Substitutions in a minibinder against a SnoaL-like protein

The starting design is an 84-residue helical minibinder that sets its first and fourth helices, part of its third, and its C-terminal tail against a SnoaL-like domain-containing protein from Actinomycetes. All structures and binding effects here are model predictions, so experiments might show something different.

Target sequence: MTTLEQRLQRLEDLEAIRALDAKYCRVLDDGEWAALVDLFTSDGEFIGLSRARGHEELLAFFSGLAEGGLTAFWHHVTNLEIDLDGDTASVRSFLWQPCVLHGVPHVAAGRYRDTVTRAGGRWRYRTKQVLFHYFAPLSEGWGDGVFTLDAARATHPRHQ

Starting binder: SREFRRRIRAEALEKAAEVLEKAEREGAFPPGESIEDLLERIEKVMESGDPEEYRKLMRALIELFKDHPEYARQLYYAAAGWLP

A model of the two together, with the target as the first chain:
Amino acid sequence: MTTLEQRLQRLEDLEAIRALDAKYCRVLDDGEWAALVDLFTSDGEFIGLSRARGHEELLAFFSGLAEGGLTAFWHHVTNLEIDLDGDTASVRSFLWQPCVLHGVPHVAAGRYRDTVTRAGGRWRYRTKQVLFHYFAPLSEGWGDGVFTLDAARATHPRHQ
Amino acid sequence: SREFRRRIRAEALEKAAEVLEKAEREGAFPPGESIEDLLERIEKVMESGDPEEYRKLMRALIELFKDHPEYARQLYYAAAGWLP
């Protein structure tokens, strides 16, 4: 592959990974569970409070959200940072998610830490990890020291 | 399904227990409370599905952990269930 072809392939991969995240948000918010699960590798996993690994568990997790009380949501993923290395990449992003839980409006704020891989000309999630640092009923708003200008970094989860 | 919800609830309570045990080891656990009692309150709220009970739980956790708000947030998130 020439240097120009390598540069073009890199740009196409970066755009395809951004499109993967956009499609994830759309099919998730629209409840298209089969399409959502197809965005994961066959051994892919979603990691939050628990793990769902493989398409059977992923389908059970996503299709069961409404029975668990989470009946509506909008995923807004922004600030993508993509570290591309050949056929794999790590992706970090911010998540802003207004949602309805048990009939009550909520706001969630957090981050995704993902690994993605390209096979057969398609990028898919190998892992998608969500790390929430704010989740509360909308009526509670922002607490003291959570979203102040002086405390913005102090309210952000700190890792050693 | 009911099996899926039971699994999610059990795993959420296990996470809540881990948070409470860590808080106790670090000296951040509120005096006069027990881990078992707080887990029972969290489980009751999760079983109720009642929005007012979730709001009351959030307020109670904020007060109990006012010097360590990271624990209140973690416990409320565990009670709210697993979010995509």
């Amino acid at each position: 592959m020439t240097t120009l072809e390598q540069r073009l392939q890199r740009l196409e991969d970066l755009e395809a990974i951004r499109a993967l995240d956009a499609k994830y948000c759309r099919v998730l918010d629209d409840g298209e569970w089969a399409a959502l699960v197809d965005l994961f590798t066959s051994d892919g996993e979603f990691i939050g409070l628990s793990r769902a690994r493989g398409h059977e568990e992923l389908l059970a997790f996503f299709s069961g959200l409404a029975e668990g009380g989470l009946t509506a949501f909008w995923h807004h993923v922004t600030n993508l940072e993509i570290d591309l290395d050949g056929d794999t990449a790590s992706v970090r992003s911010f998540l802003w998610q207004p949602c309805v839980l048990h009939g009550v409006p909520h706001v969630a704020a957090g981050r995704y830490r993902d690994t993605v891989t390209r096979a057969g000309g398609r990028w898919r999630y190998r892992t998608k990890q969500v790390l929430f640092h704010y989740f509360a009923p909308l009526s509670e708003g922002w607490g003291d020291g959570v979203f102040t200008l002086d405390a913005a970094r102090a309210t952000h989860p700190r890792h050693q | 399904s009911r099996e899926f919800r039971r699994r999610i609830r059990a795993e959420a309570l296990e996470k809540a227990a881990e948070v409470l045990e860590k808080a106790e080891r670090e000296g951040a656990f509120p005096p006069g409370e027990s881990i078992e009692d707080l887990l029972e309150r969290i489980e009751k709220v999760m079983e109720s599905g009642d929005p007012e009970e979730y709001r009351k739980l959030m307020r109670a956790l904020i007060e109990l952990f006012k010097d360590h708000p990271e624990y209140a947030r973690q416990l409320y998130y565990a009670a709210a269930g697993w979010l995509p």

The binder's W82 lies along target residues F46 and G48 through A52, and reaches F61. Its terminal P84 nestles among target L28, F61, F62, L65 and L70, with backbone hydrogen bonds to H75 and Q97. Binder Y76, Y77, A80 and L83 gather around target F135, while R5, R7 and E11 in helix 1 add polar contacts. This design is the current lead until something beats it.

The A80→P, W82→H candidate looks like a much worse binder than the current lead in the prediction. No reliable pose emerges. Both sites are in helix 4, where proline could distort the backbone beside target F135 and histidine offers less nonpolar surface than tryptophan; either could be responsible.

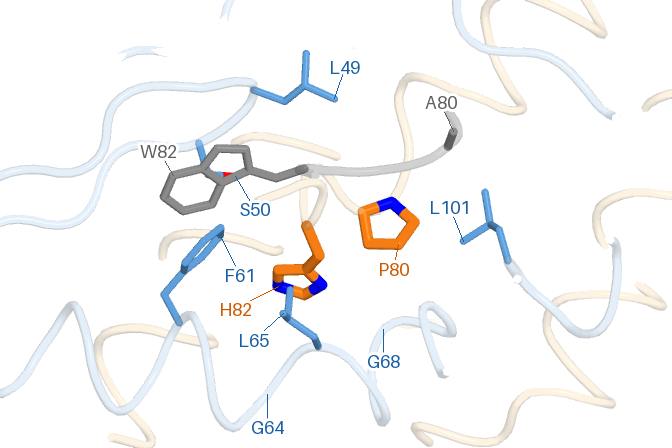
W82→H and A80→P near target L49, F61 and L101, with old side chains gray, new ones orange and target residues blue. Throughout, dashed lines are the polar contacts of just the one model drawn; some don't hold up in repeat predictions, and the text doesn't count them.

Next come F4→A and E11→K in helix 1, predicted to reduce binding sharply. Binder F4 rests on target A60 and F61, and E11 hydrogen-bonds to target S50. The model cannot place the variant with confidence, plausibly because it removes the ring and reverses the charge at once.

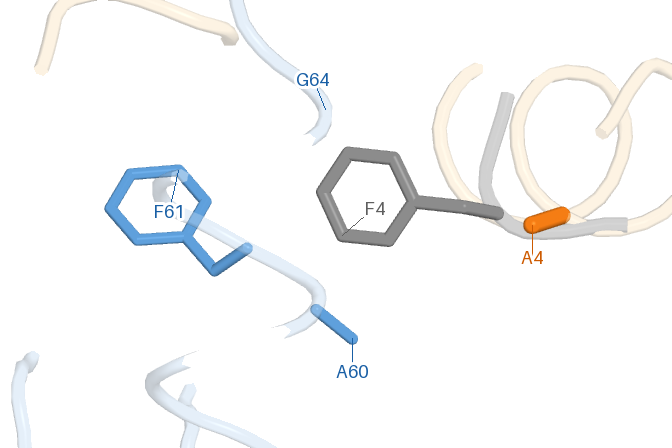
F4→A, overlaid on the earlier pose, beside target A60, F61 and G64.

Pairing W82→H with P84→W gives a loss in computed affinity. Histidine only grazes target L49, S50 and F61. The new terminal tryptophan lies against target F61, L70, F132 and F135 without proline's backbone hydrogen bonds, and binder A80 and L83 both leave F135. The tail seems to rearrange at a cost that new contacts elsewhere do not repay.

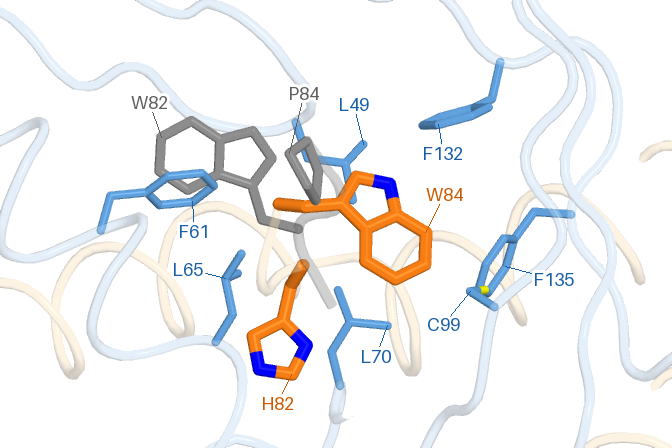
P84→W and W82→H with target F61, L70, F132 and F135.

The Y54→F, R55→K, P84→G candidate is expected to bind less avidly than the current lead. Its pose is uncertain. In helix 3, Y54 hydrogen-bonds to target H102, while R55 has no steady partner. Losing the tyrosine hydroxyl could matter, as could trading the well-packed terminal proline for flexible glycine.

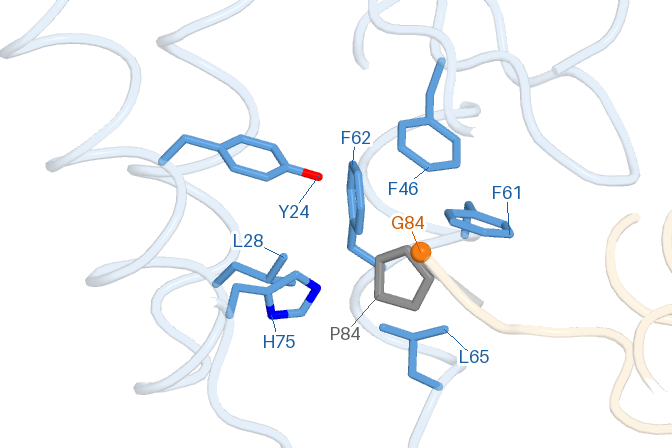
P84→G among target L28, F62, L65 and H75.

With F4→Y alone, the modelled binder underperforms the current lead. Both rings touch target A60 and F61, so the contacts do not explain the drop. Perhaps the added hydroxyl is poorly accommodated at this nonpolar patch.

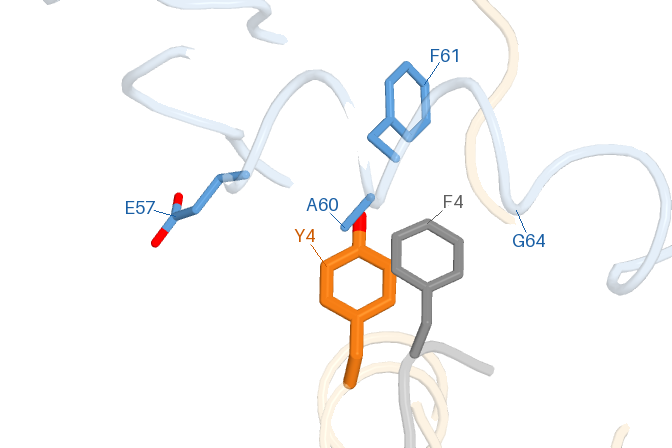
F4→Y beside target E57, A60 and F61.

The E11→F, L83→E candidate looks far weaker in the model, and finds no convincing placement. Phenylalanine cannot keep the helix 1 side-chain hydrogen bond to target S50. Glutamate puts a charge where the tail's leucine meets target L70, F132 and F135, probably an expensive place to shed water.

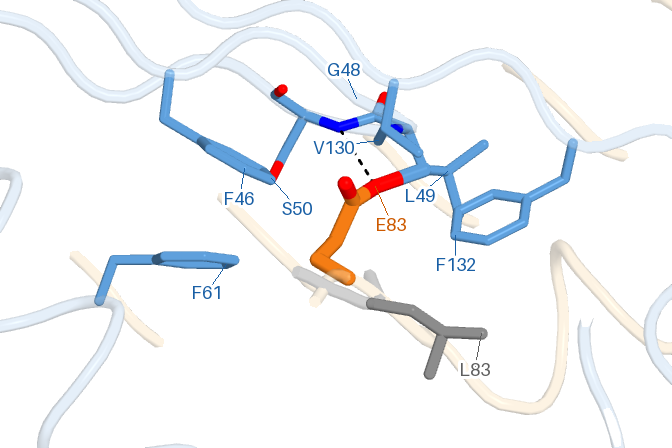
L83→E with target F46, L49, F61 and F132.

For R7→F in helix 1, the predicted effect on binding is negligible. Arginine's hydrogen bond to the backbone of target R51 gives way to a glancing contact with S50, while binder M58 settles against target A136. That hydrogen bond appears dispensable, but the lead keeps R7.

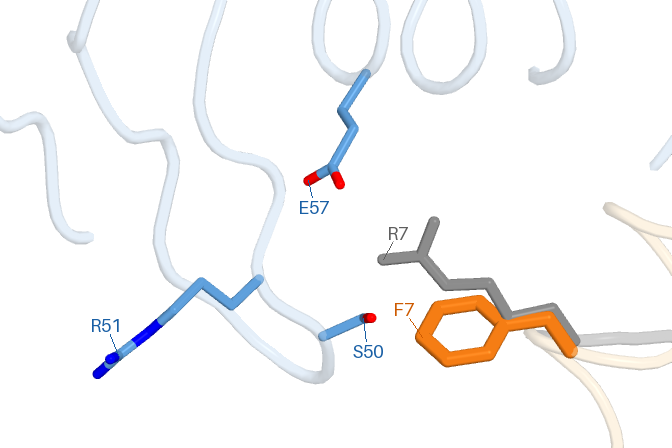
R7→F near target S50, R51 and E57.

Combining M58→K with Y76→F brings a large loss in predicted affinity. In the lead, M58 in helix 3 brushes target A136, and Y76 in helix 4 hydrogen-bonds to target H106 while touching F135 and P137. The variant has no trustworthy pose, and this pair alone cannot separate the added charge from the missing hydroxyl.

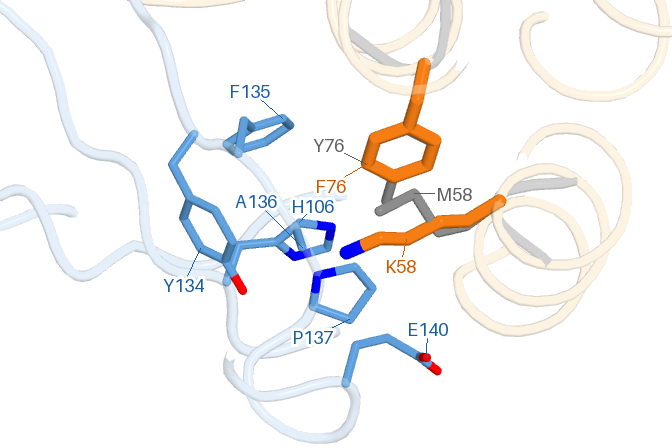
Y76→F and M58→K, overlaid on the earlier pose, with target H106, F135, A136 and P137.

The R7→K, A80→I candidate is expected to bind far less avidly than the current lead. Its placement is unresolved. Since position 7 tolerates losing its hydrogen bond, suspicion falls on isoleucine, whose branched bulk may not fit where alanine approaches target F135.

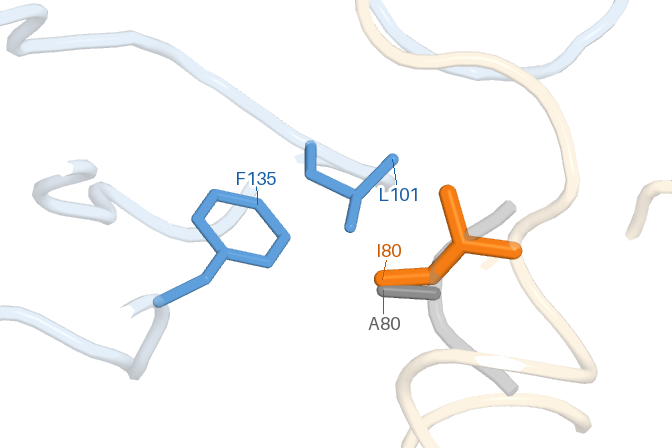
A80→I beside target L101 and F135.

With Y76→F alone, the binder far outperforms the current lead in the prediction and replaces it. The ring gives up target H106 and lies along F135, A136 and P137. Binder Y54 now hydrogen-bonds to H106 and gains target L101 and V104. Removing the hydroxyl seems to let both aromatics find better partners. It also points to M58→K as the likely liability in the earlier pair.

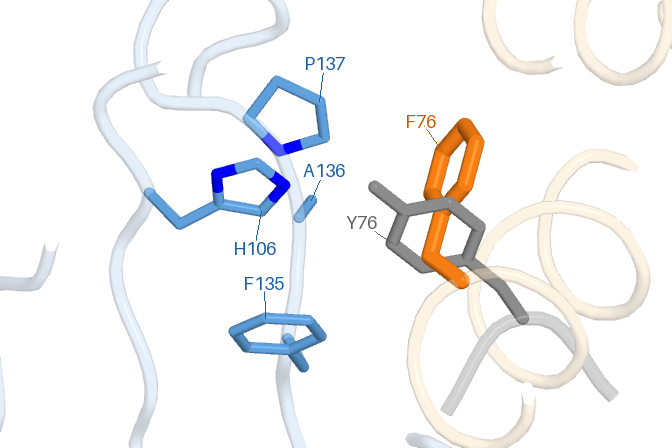
Y76→F with target H106, F135, A136 and P137.

The G81→N, W82→F candidate, built on F76, looks like a better binder in the model and becomes the current lead. At the end of helix 4, asparagine exchanges glycine's faint contact with target L49 for one with G68. Phenylalanine keeps target F46, G48, S50, R51 and F61 but releases L49 and A52. Binder I8 gains target S50, and P84 loses target L28. The smaller ring may seat more easily, though neither substitution is tested alone.

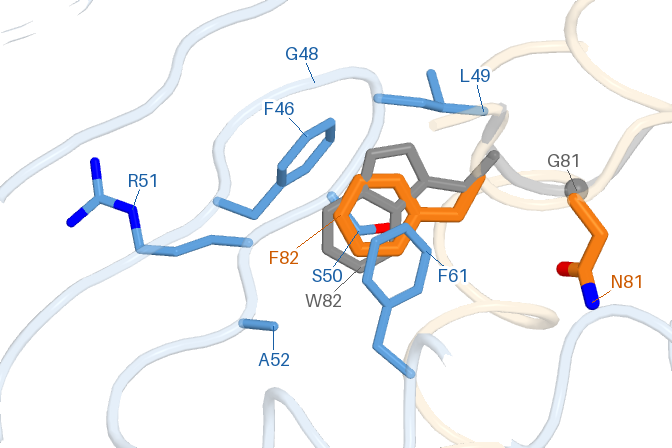
W82→F and G81→N near target F46, S50, R51 and F61.

Together, Y54→F, I62→F and F82→Y are predicted to reduce binding severely. No dependable pose remains. In helix 3, Y54 loses the hydroxyl available to target H106, and I62 grows bulkier beside target E140. Position 82 adds a hydroxyl near target F46 and F61. Any of these could contribute.

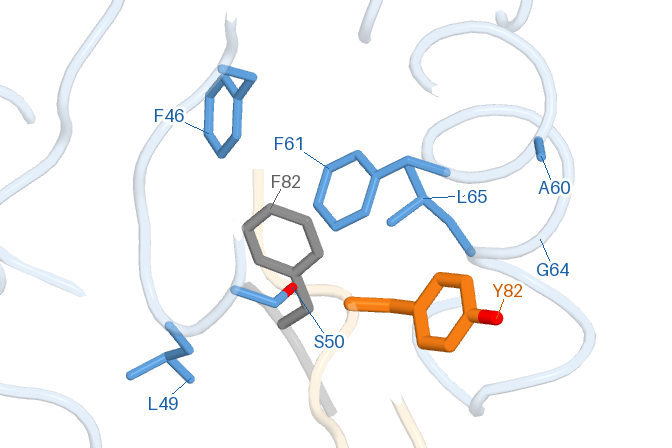
F82→Y among target F46, S50, F61 and L65.

On its own, R55→K gives essentially no change in computed affinity and is not kept. Either side chain rests on target V104 from helix 3, consistent with their similar charge and long aliphatic stems.

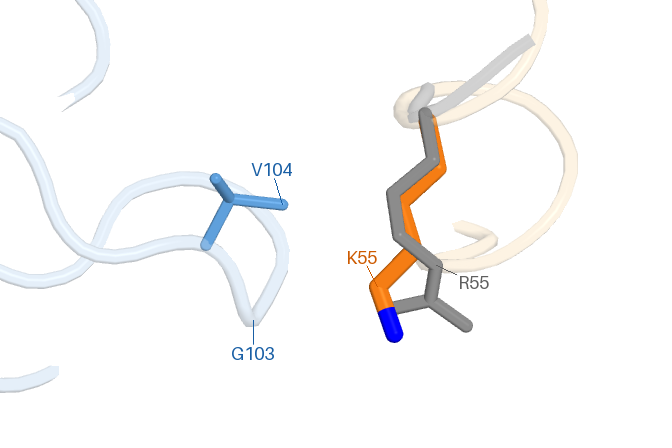
R55→K beside target G103 and V104.

The F4→Y, A78→Y, F82→W candidate is expected to bind much less avidly than the current lead. Y78 in helix 4 gains a firmer contact with target L49, but W82 retains only target F61, and position 4 loses target A52 and E57. Binder R7 and I8 also let go of target R51 and S50. Tryptophan fits broadly in the starting design, so crowding by Y78 may be compounding the cost of F4→Y.

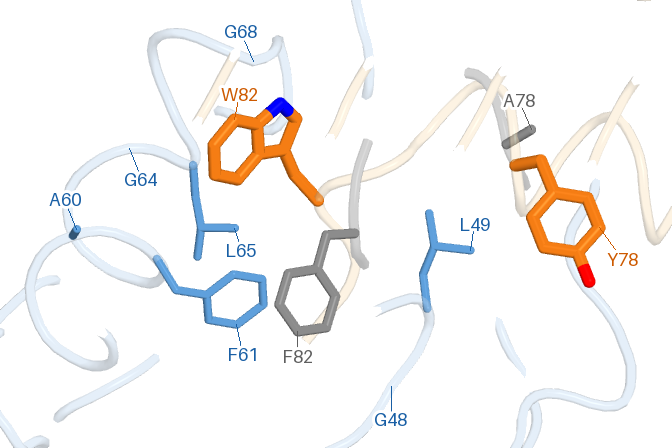
F82→W and A78→Y with target G48, L49 and F61.

With M58→F and F82→M, the modelled binder falls far short of the current lead and cannot be placed reliably. By now M58 lies against target V104 and P137, where a rigid ring may be awkward, while methionine may poorly replace the flat ring against target F46 and F61.

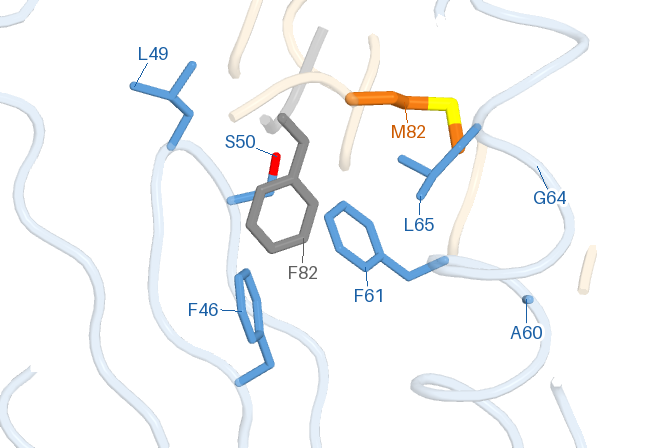
F82→M near target F46, S50 and F61.

The F4→L, R9→L, A72→R candidate looks like a better binder in the prediction and takes the lead. L4 keeps target E57 and F61 but drops A52 and A60. Position 9, also in helix 1, has no steady contact before or after. In helix 4, R72 forms a salt bridge with target E140 where alanine had no partner. The pose shifts: binder R5 gains target A60 and S63, and I8 gains target F61, while R7 and E11 lose their polar links. The salt bridge is an attractive explanation, but its contribution is not isolated.

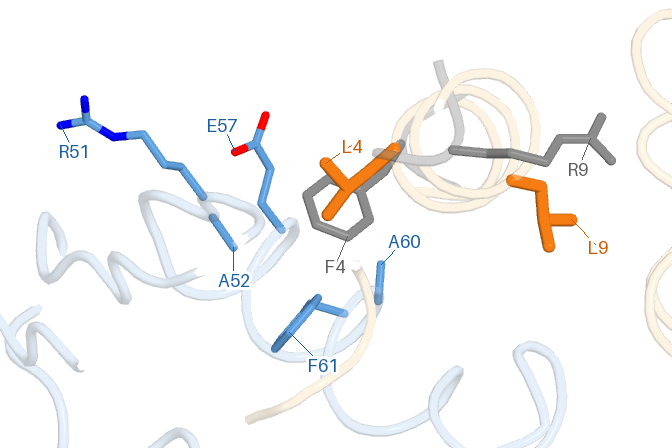
F4→L and R9→L with target E57, A60 and F61.

That candidate is the best overall, carrying F4→L, R9→L, A72→R, Y76→F, G81→N and W82→F. It is predicted to bind far better than the start, with a confidently modelled interface.

Final binder: SRELRRRILAEALEKAAEVLEKAEREGAFPPGESIEDLLERIEKVMESGDPEEYRKLMRALIELFKDHPEYRRQLFYAAANFLP

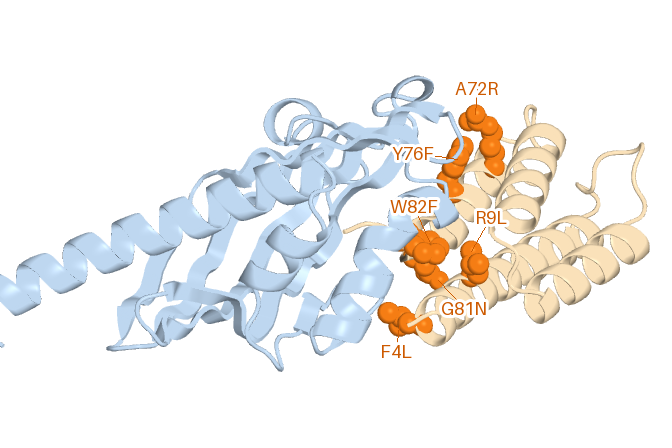
The whole final complex, target pale blue and binder pale orange, with side chains that differ from the start as orange spheres.

The predictions favor a nonpolar interface carried by helix 4 and the tail. Binder position 76 does better as phenylalanine than tyrosine, the clearest single gain, and ends up against target L101, V104, H106 and P137. An aromatic Y77, a small A80 and a hydrophobic L83 surround target F135, while P84 keeps its hydrophobic seat and backbone hydrogen bonds to target H75 and Q97. Phenylalanine at 82 is favored alongside N81, although after the shift it rests only on target G68.

Around that core, the predictions favor nonpolar side chains at binder positions 4 and 8 against target F61, and arginines at 5, 72 and 73 facing target E67 and E140. They disfavor tyrosine at binder position 4 and probably lysine at 58. On the weaker evidence of combined substitutions, they also argue against proline or bulk at 80, histidine, tyrosine or methionine at 82, a negative charge at 83, and replacing the terminal proline.